# Recognizing a mixed polar and nonpolar site on a Suppressor of fused-like protein

A surface that mixes hydrocarbon, amide and charged groups poses a problem of compensation: a partner must displace water from it and repay the cost with well-placed contacts. A 94-residue minibinder faced such a site on a Suppressor of fused-like domain-containing protein from Acetobacteraceae.

Target sequence: MTKFLKSNLPFFLEKEFGEIRRSMKNSVNNKVQIVDYTKHDIQFISTLGLSNLTIFNKKKSEWFMEFDGELASENAASMMDYYVSMLIEKHIPFPKRGNFILFPDQEDHIWPNDNTCGIYFTLPAYRSEKFEINMEKIGILAIWIVPITNSDKDIIENNGWEYLEDYWDDNNTDLHNPFRK

Starting binder: MSLVSLLLVFAGNLGTDDIDADELEELVEDGLDAERLAEMLRDALGDDDDVVEFFRYYAYAKDLDDDEIEEIAETVADVLGLDEDEVLEFLRSV

A model of the two together, with the target as the first chain:
Amino acid sequence: MTKFLKSNLPFFLEKEFGEIRRSMKNSVNNKVQIVDYTKHDIQFISTLGLSNLTIFNKKKSEWFMEFDGELASENAASMMDYYVSMLIEKHIPFPKRGNFILFPDQEDHIWPNDNTCGIYFTLPAYRSEKFEINMEKIGILAIWIVPITNSDKDIIENNGWEYLEDYWDDNNTDLHNPFRK
Amino acid sequence: MSLVSLLLVFAGNLGTDDIDADELEELVEDGLDAERLAEMLRDALGDDDDVVEFFRYYAYAKDLDDDEIEEIAETVADVLGLDEDEVLEFLRSV
Repeated sequence: MTKFLKSNLPFFLEKEFGEIRRSMKNSVNNKVQIVDYTKHDIQFISTLGLSNLTIFNKKKSEWFMEFDGELASENAASMMDYYVSMLIEKHIPFPKRGNFILFPDQEDHIWPNDNTCGIYFTLPAYRSEKFEINMEKIGILAIWIVPITNSDKDIIENNGWEYLEDYWDDNNTDLHNPFRK
Repeated sequence: MSLVSLLLVFAGNLGTDDIDADELEELVEDGLDAERLAEMLRDALGDDDDVVEFFRYYAYAKDLDDDEIEEIAETVADVLGLDEDEVLEFLRSV
């Protein structure tokens, strides 16, 4: 029996994403943080502590985004804060792979690229096997948030999410480019 | 990011935002005052297990060597009334 409860989540995130650079508290629950990491090749932004909340009926997740460059860093943190807030307040359901959520109308500009119309939830594709094993050991689902374009939305609606992910693979779509068309 | 800022992010993961940044800085900036820090954390966290976990975060953040970890384990175990060997093994588990 473990006398002390280990909380390795921050260590697992730093091992994969890099050193924590800064954080902000989530707008509706200050026990959840939005964290960005020191950039090397890829800039990461993630939640920290979303998995600690008990309101999701034992489902535990942490969300993350990954980009080439810092150009999207502040937009990504604000966007993540907004949708995490919607999840906590039960305005959206606990996400499943293949789900997507459109941005509000154009008057609520969450993302500066006009071609980007929403966010898409999926499993990590580019993360190390060790990261996936570590997160599984602590029972936390790591959810990758991918900004999607109007073209991506059309593909999902016409052909399904599995087809979209195959399309991205087949075309070497640059999912790290936050301004892709 | 300063050591204090990182430790506050880690403390947030333990469920508290009651730790004063200036007090924490005083206890860690010019060398660790493990006794006073353990006492402050006991008041702020209310759970001895979380206090030990915070010191594990500190050991990780500072990349402490075995001798430093042993000194911390002795002090923290004494303050909290815990078994030193159990605290030591926990502080080494990253």

All structures were computer models, and their effects on binding were predicted rather than measured. Each mutant of the binder was made from, and compared with, the working design, meaning the best design up to that point.

## Helix 4 and the binder's loops

The first mutant had phenylalanine in place of Tyr57, a helix 4 residue that lay against target Pro10 and Phe11 and hydrogen-bonded to the backbone of target Ser7. Predicted affinity decreased. Only a hydroxyl had been removed, but the model gave no reliable complex, so the cause remained unclear.

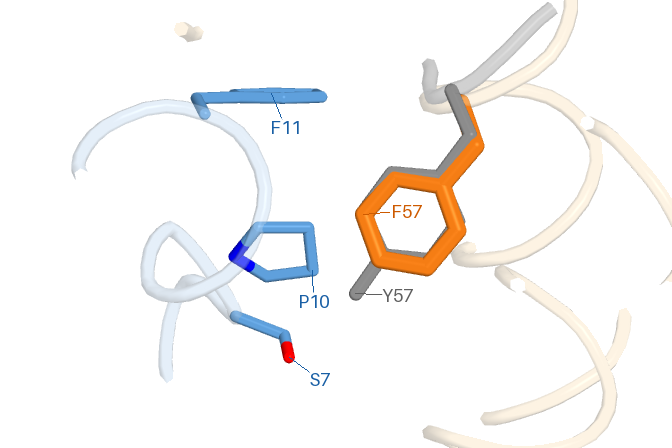
Phenylalanine (orange) in place of binder Tyr57 (gray), with target Ser7, Pro10 and Phe11 (blue). Throughout, dashed lines are the polar contacts of just the one model drawn; only those that persist from model to model count as bonds in the text.

Lysine in place of Gly15 was paired with isoleucine in place of Val94, both in loops. The glycine backbone had hydrogen-bonded to target Lys31, and the valine had touched target Phe11. The calculation disfavored the pair. The binder could not be placed with confidence, and neither substitution could be singled out.

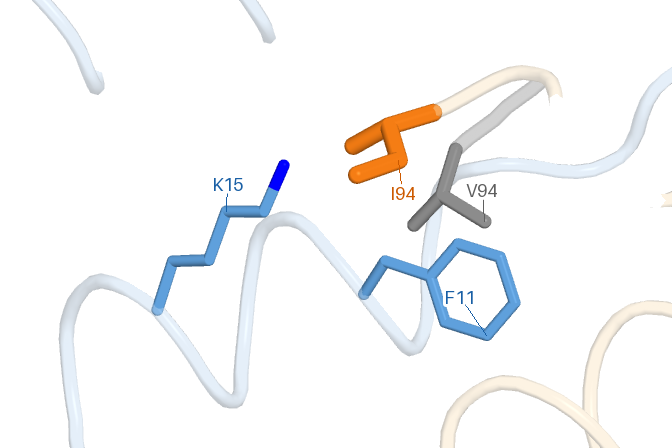
Isoleucine in place of binder Val94, laid onto the earlier design's pose, with target Phe11 and Lys15.

## Helix 1 and the surface around target Leu48

Phenylalanine was next put in place of Asn13, which rested on target Pro10 and Leu48 and hydrogen-bonded to target Asn52 through both side chain and backbone. Predicted affinity increased greatly, and this mutant became the working design. The ring contacted target Ser7, Leu9, Pro10, Leu48, Gly49 and Asn52, while the backbone hydrogen bond survived. Covering this largely nonpolar patch probably outweighed losses elsewhere, including the hydrogen bonds from binder Gly15 to target Lys31 and from binder Tyr60 to target Glu14.

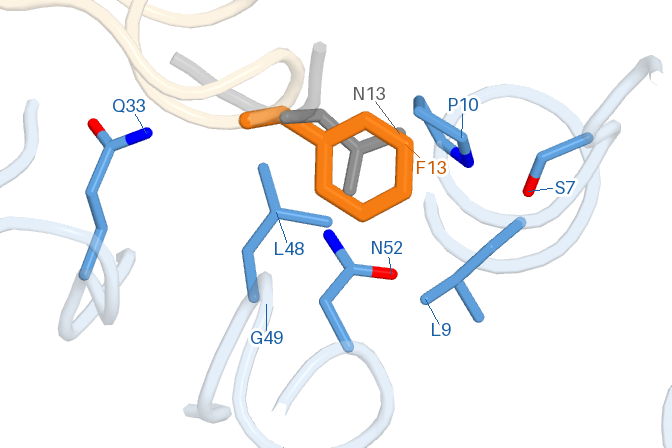
Phenylalanine in place of binder Asn13, with target Leu9, Pro10, Leu48 and Asn52.

Glycine in place of Phe13 altered the residue that now spanned target Leu9, Pro10 and Leu48. Predicted affinity was far lower. No dependable bound structure emerged, plausibly because glycine left the patch uncovered and tends to loosen helices.

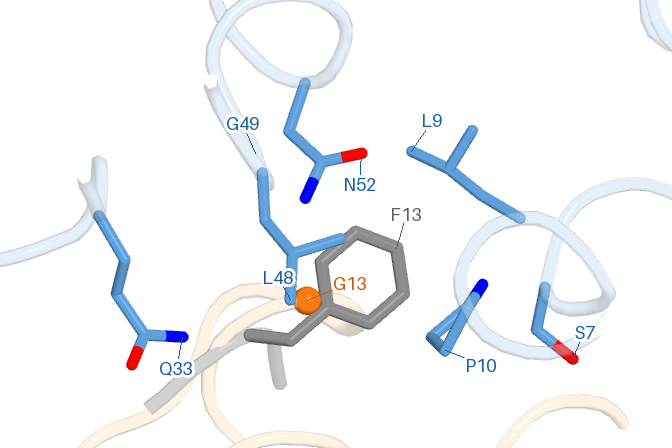
Glycine in place of binder Phe13, with target Leu9, Pro10, Leu48 and Asn52.

Another mutant combined serine in place of Phe13, over the same patch, with methionine in place of Val52, which touched target Phe4 from helix 4. The combination was predicted to be severely damaging, and its binding geometry was uncertain. Loss of the ring was a likely cause, given the glycine result, although methionine may have contributed.

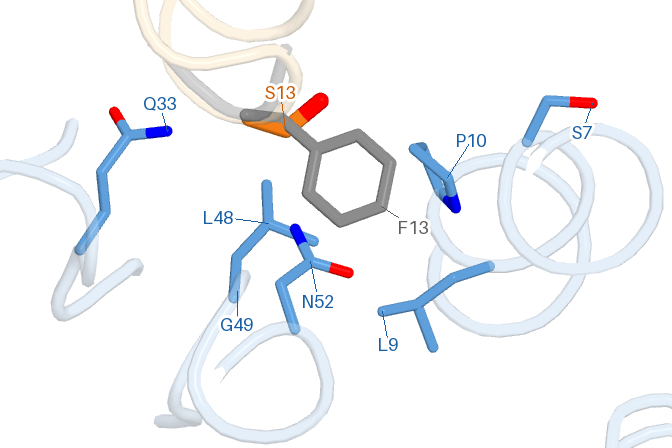
Serine in place of binder Phe13, with target Leu9, Pro10, Leu48 and Asn52.

## Charged and polar borders of the site

Threonine in place of Asp17 came with phenylalanine in place of Leu82. Of these loop residues, the aspartate had formed a salt bridge with target Lys25 and a hydrogen bond with target Asn30, while the leucine had met target Phe4. Predicted affinity decreased sharply. The model settled on no convincing arrangement; removal of the charge could have mattered, but so could the added bulk at position 82.

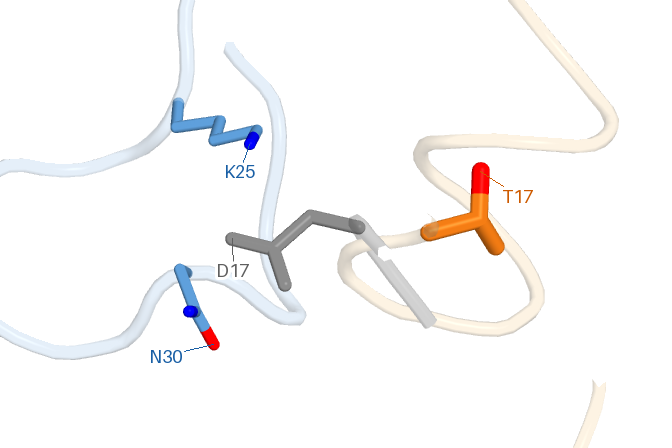
Threonine in place of binder Asp17, with target Lys25 and Asn30.

The next mutant carried glutamine in place of Leu6, which leaned on target Ile20 from helix 1, and lysine in place of Ala61, a helix 4 residue with no consistent target contact. Predicted affinity was higher, and both substitutions were kept. Gln6 still touched target Ile20 and added hydrogen bonds to its backbone and to target Glu19, while Lys61 formed a salt bridge with target Glu14. Both appeared to complement this acidic border, though their contributions could not be separated.

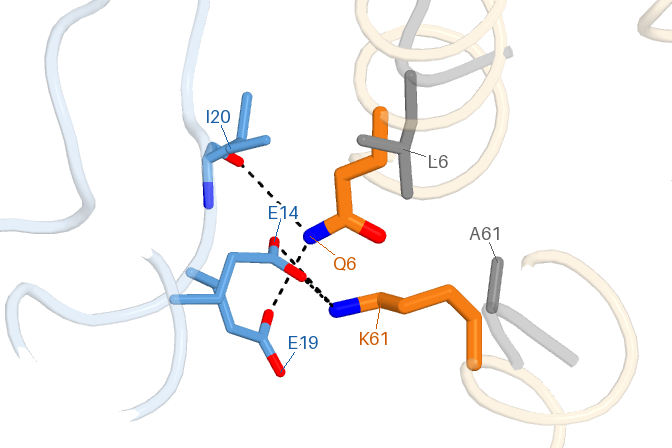
Glutamine in place of binder Leu6 and lysine in place of binder Ala61, with target Glu14, Glu19 and Ile20.

Isoleucine was then tried in place of Tyr57, which by now lay on target Phe11 and hydrogen-bonded to target Glu14. The calculation favored it, and it entered the working design. Ile57 gave up those contacts and rested on target Ser7. Elsewhere, binder Met1 and Phe10 gained contact with target Ile20, while binder Gln6 lost its hydrogen bond to target Glu19. A smaller, nonaromatic side chain may have let the binder seat better, but the local contacts alone did not explain the gain.

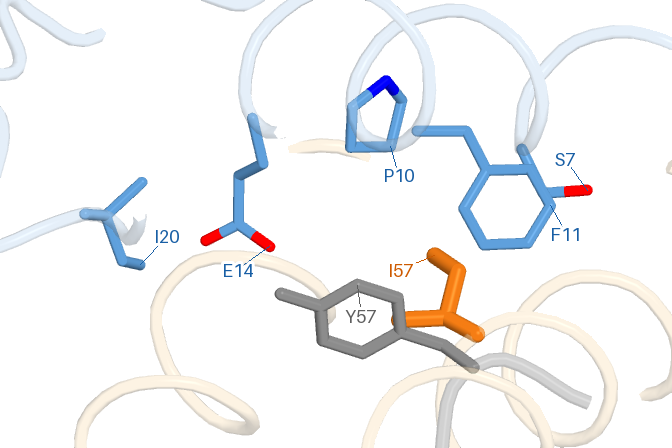
Isoleucine in place of binder Tyr57, with target Ser7, Pro10, Phe11, Glu14 and Ile20.

Asparagine in place of Gly12 was combined with valine in place of Phe90. The glycine, in helix 1, had only grazed target Lys31 and Gln33, and the phenylalanine, in helix 6, had scarcely reached target Leu5. This pair was predicted to be advantageous and was carried forward. Asn12 lay against target Gln33 and hydrogen-bonded to it and to the backbone of target Asn30. Val90 settled on target Leu5, and binder Gln6 recovered its bond to target Glu19. The gain could have come from the polar contacts, the closer nonpolar fit, or both.

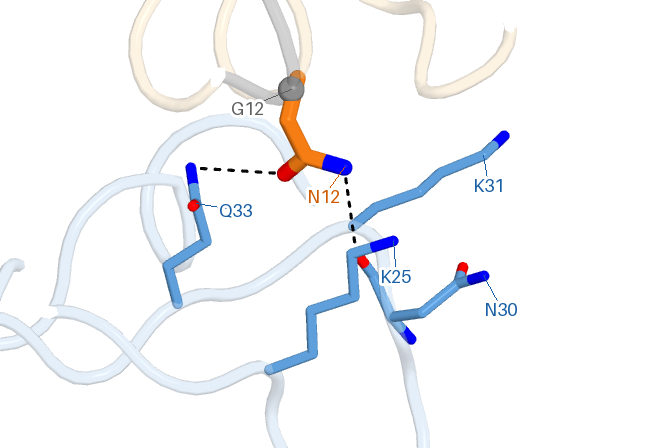
Asparagine in place of binder Gly12, with target Lys25, Asn30, Lys31 and Gln33.

Glycine in place of Asp17 changed the loop residue that still engaged target Lys25 and Asn30. The mutant had lower predicted affinity and was set aside. Gly17 merely brushed target Lys31, and a new backbone hydrogen bond from binder Thr16 to that lysine apparently did not repay the lost salt bridge and hydrogen bond.

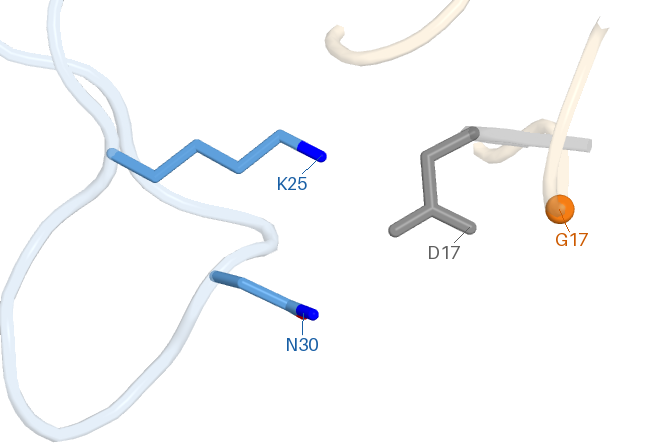
Glycine in place of binder Asp17, with target Lys25 and Asn30.

## Helical contacts near target Ser7 and Ile20

Histidine in place of Val9 accompanied phenylalanine in place of Glu53. The valine, in helix 1, had touched target Ile20 and made a backbone hydrogen bond to target Gln33. The glutamate, in helix 4, had lain along target Leu5, Lys6 and Ser7, hydrogen-bonding to the backbone of Lys6 and Ser7 and to the serine hydroxyl. The calculation strongly disfavored this mutant. It yielded no trustworthy complex; either ring might have crowded the interface, and phenylalanine could not reproduce the carboxylate's hydrogen bonds.

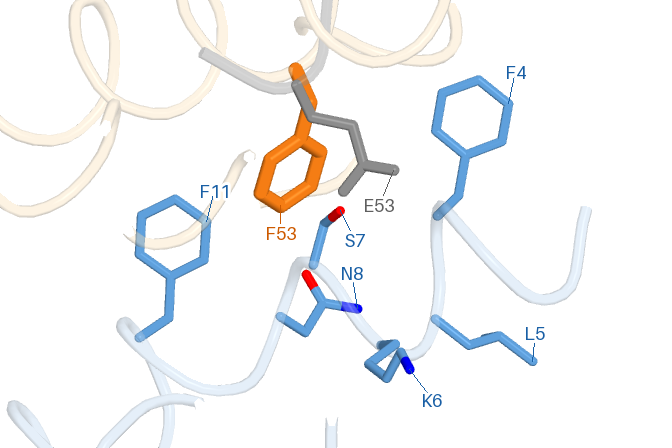
Phenylalanine in place of binder Glu53, with target Leu5, Lys6, Ser7 and Asn8.

Glutamine in place of Glu53 exchanged the carboxylate beside target Lys6 and Ser7 for an amide of similar size. A large decrease in predicted affinity followed. Gln53 retained contact only with target Ser7, including a hydrogen bond, and the bonds to the target backbone disappeared. Binder Leu14, Arg56 and Ile57 also lost packing contacts. The charged group, a strong acceptor for backbone NH groups, probably held this target segment against the binder.

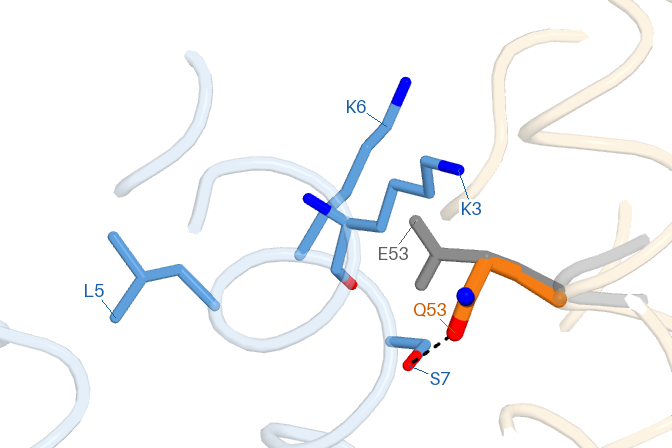
Glutamine in place of binder Glu53, with target Lys3, Leu5, Lys6 and Ser7.

Threonine in place of Val9 introduced a hydroxyl into the side chain that rested on target Ile20. Predicted affinity was lower. Thr9 kept the backbone bond to target Gln33 and gained a hydrogen bond to target Ser23, but no longer packed against the isoleucine. The new bond seemingly failed to cover the lost nonpolar contact and the cost of dehydrating a hydroxyl.

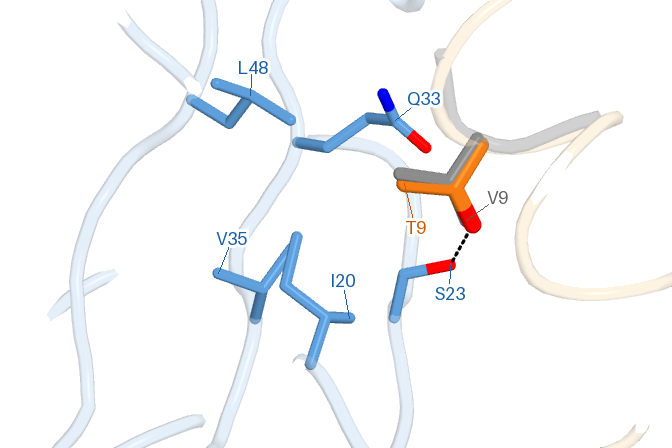
Threonine in place of binder Val9, with target Ile20, Ser23, Gln33, Val35 and Leu48.

Asparagine in place of Glu53 put a shorter, neutral side chain where glutamate had engaged target Leu5, Lys6 and Ser7. It was predicted to be highly damaging. Asn53 reached only target Ser7, touching it and bonding to its backbone, and binder Asn12 and Asp17 lost their hydrogen bonds to target Asn30. Despite new packing elsewhere, an amide again seemed unable to stand in for the carboxylate.

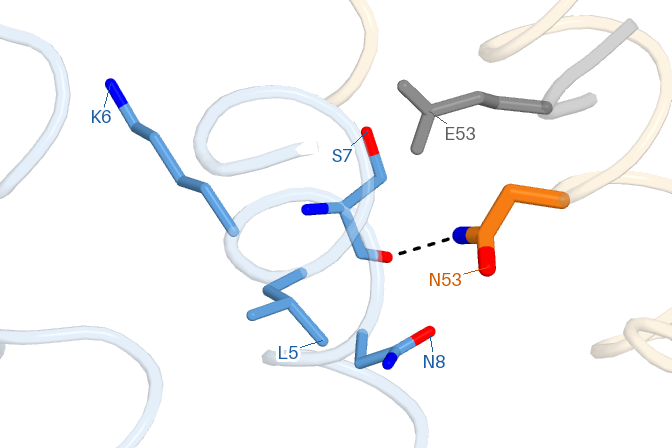
Asparagine in place of binder Glu53, with target Leu5, Lys6, Ser7 and Asn8.

Threonine in place of Val9, the neighbor of target Ile20, was also combined with glutamate in place of Phe13, whose ring then contacted target Lys6, Leu9, Pro10, Leu48 and Gly49. Predicted affinity decreased steeply, and no well-defined complex was obtained. Because threonine alone had cost less, the further loss probably came from replacing the ring with a charge over nonpolar surface.

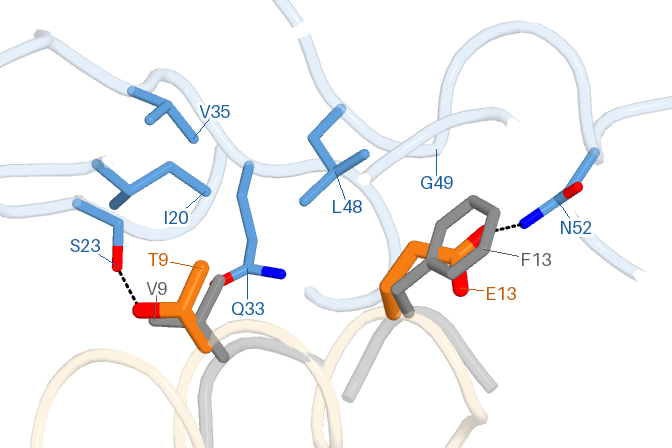
Glutamate in place of binder Phe13 and threonine in place of binder Val9, with target Ile20, Gln33, Leu48 and Asn52.

## The interface as a whole

The best design overall carried Gln6, Asn12, Phe13, Ile57, Lys61 and Val90. Its interface was modelled with confidence, and its predicted affinity was far higher than that of the starting binder.

Final sequence: MSLVSQLLVFANFLGTDDIDADELEELVEDGLDAERLAEMLRDALGDDDDVVEFFRIYAYKKDLDDDEIEEIAETVADVLGLDEDEVLEVLRSV

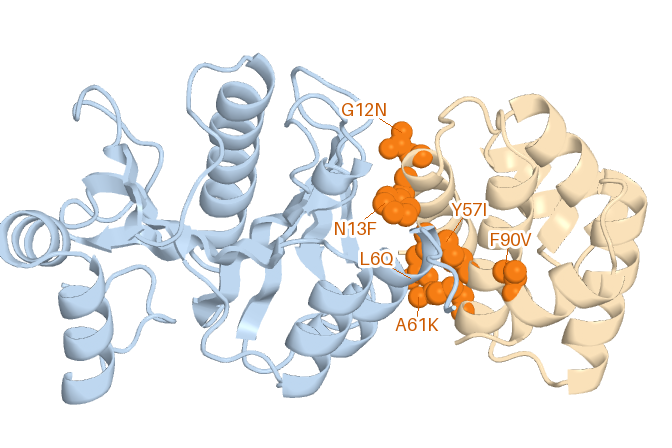
The final complex, with the target pale blue, the binder pale orange and side chains that differ from the start as orange spheres.

The predictions most clearly favored a binder with a large nonpolar side chain, phenylalanine, at position 13 over target Leu9, Pro10 and Leu48, and with glutamate at position 53 against target Lys6 and Ser7. They also preferred nonpolar valine at position 9 beside target Ile20, aspartate at 17 beside target Lys25, and isoleucine over tyrosine at 57. Binder Gln6 and Lys61, facing the acidic border, were supported only as a pair, as were Asn12 and Val90.

The substitutions to avoid, by the same calculations, were those that put a small or acidic residue at binder position 13, removed the carboxylate at 53 or 17, or made position 9 polar. Even replacements of nearly identical shape lowered predicted affinity when their charge or polarity no longer suited the surface opposite.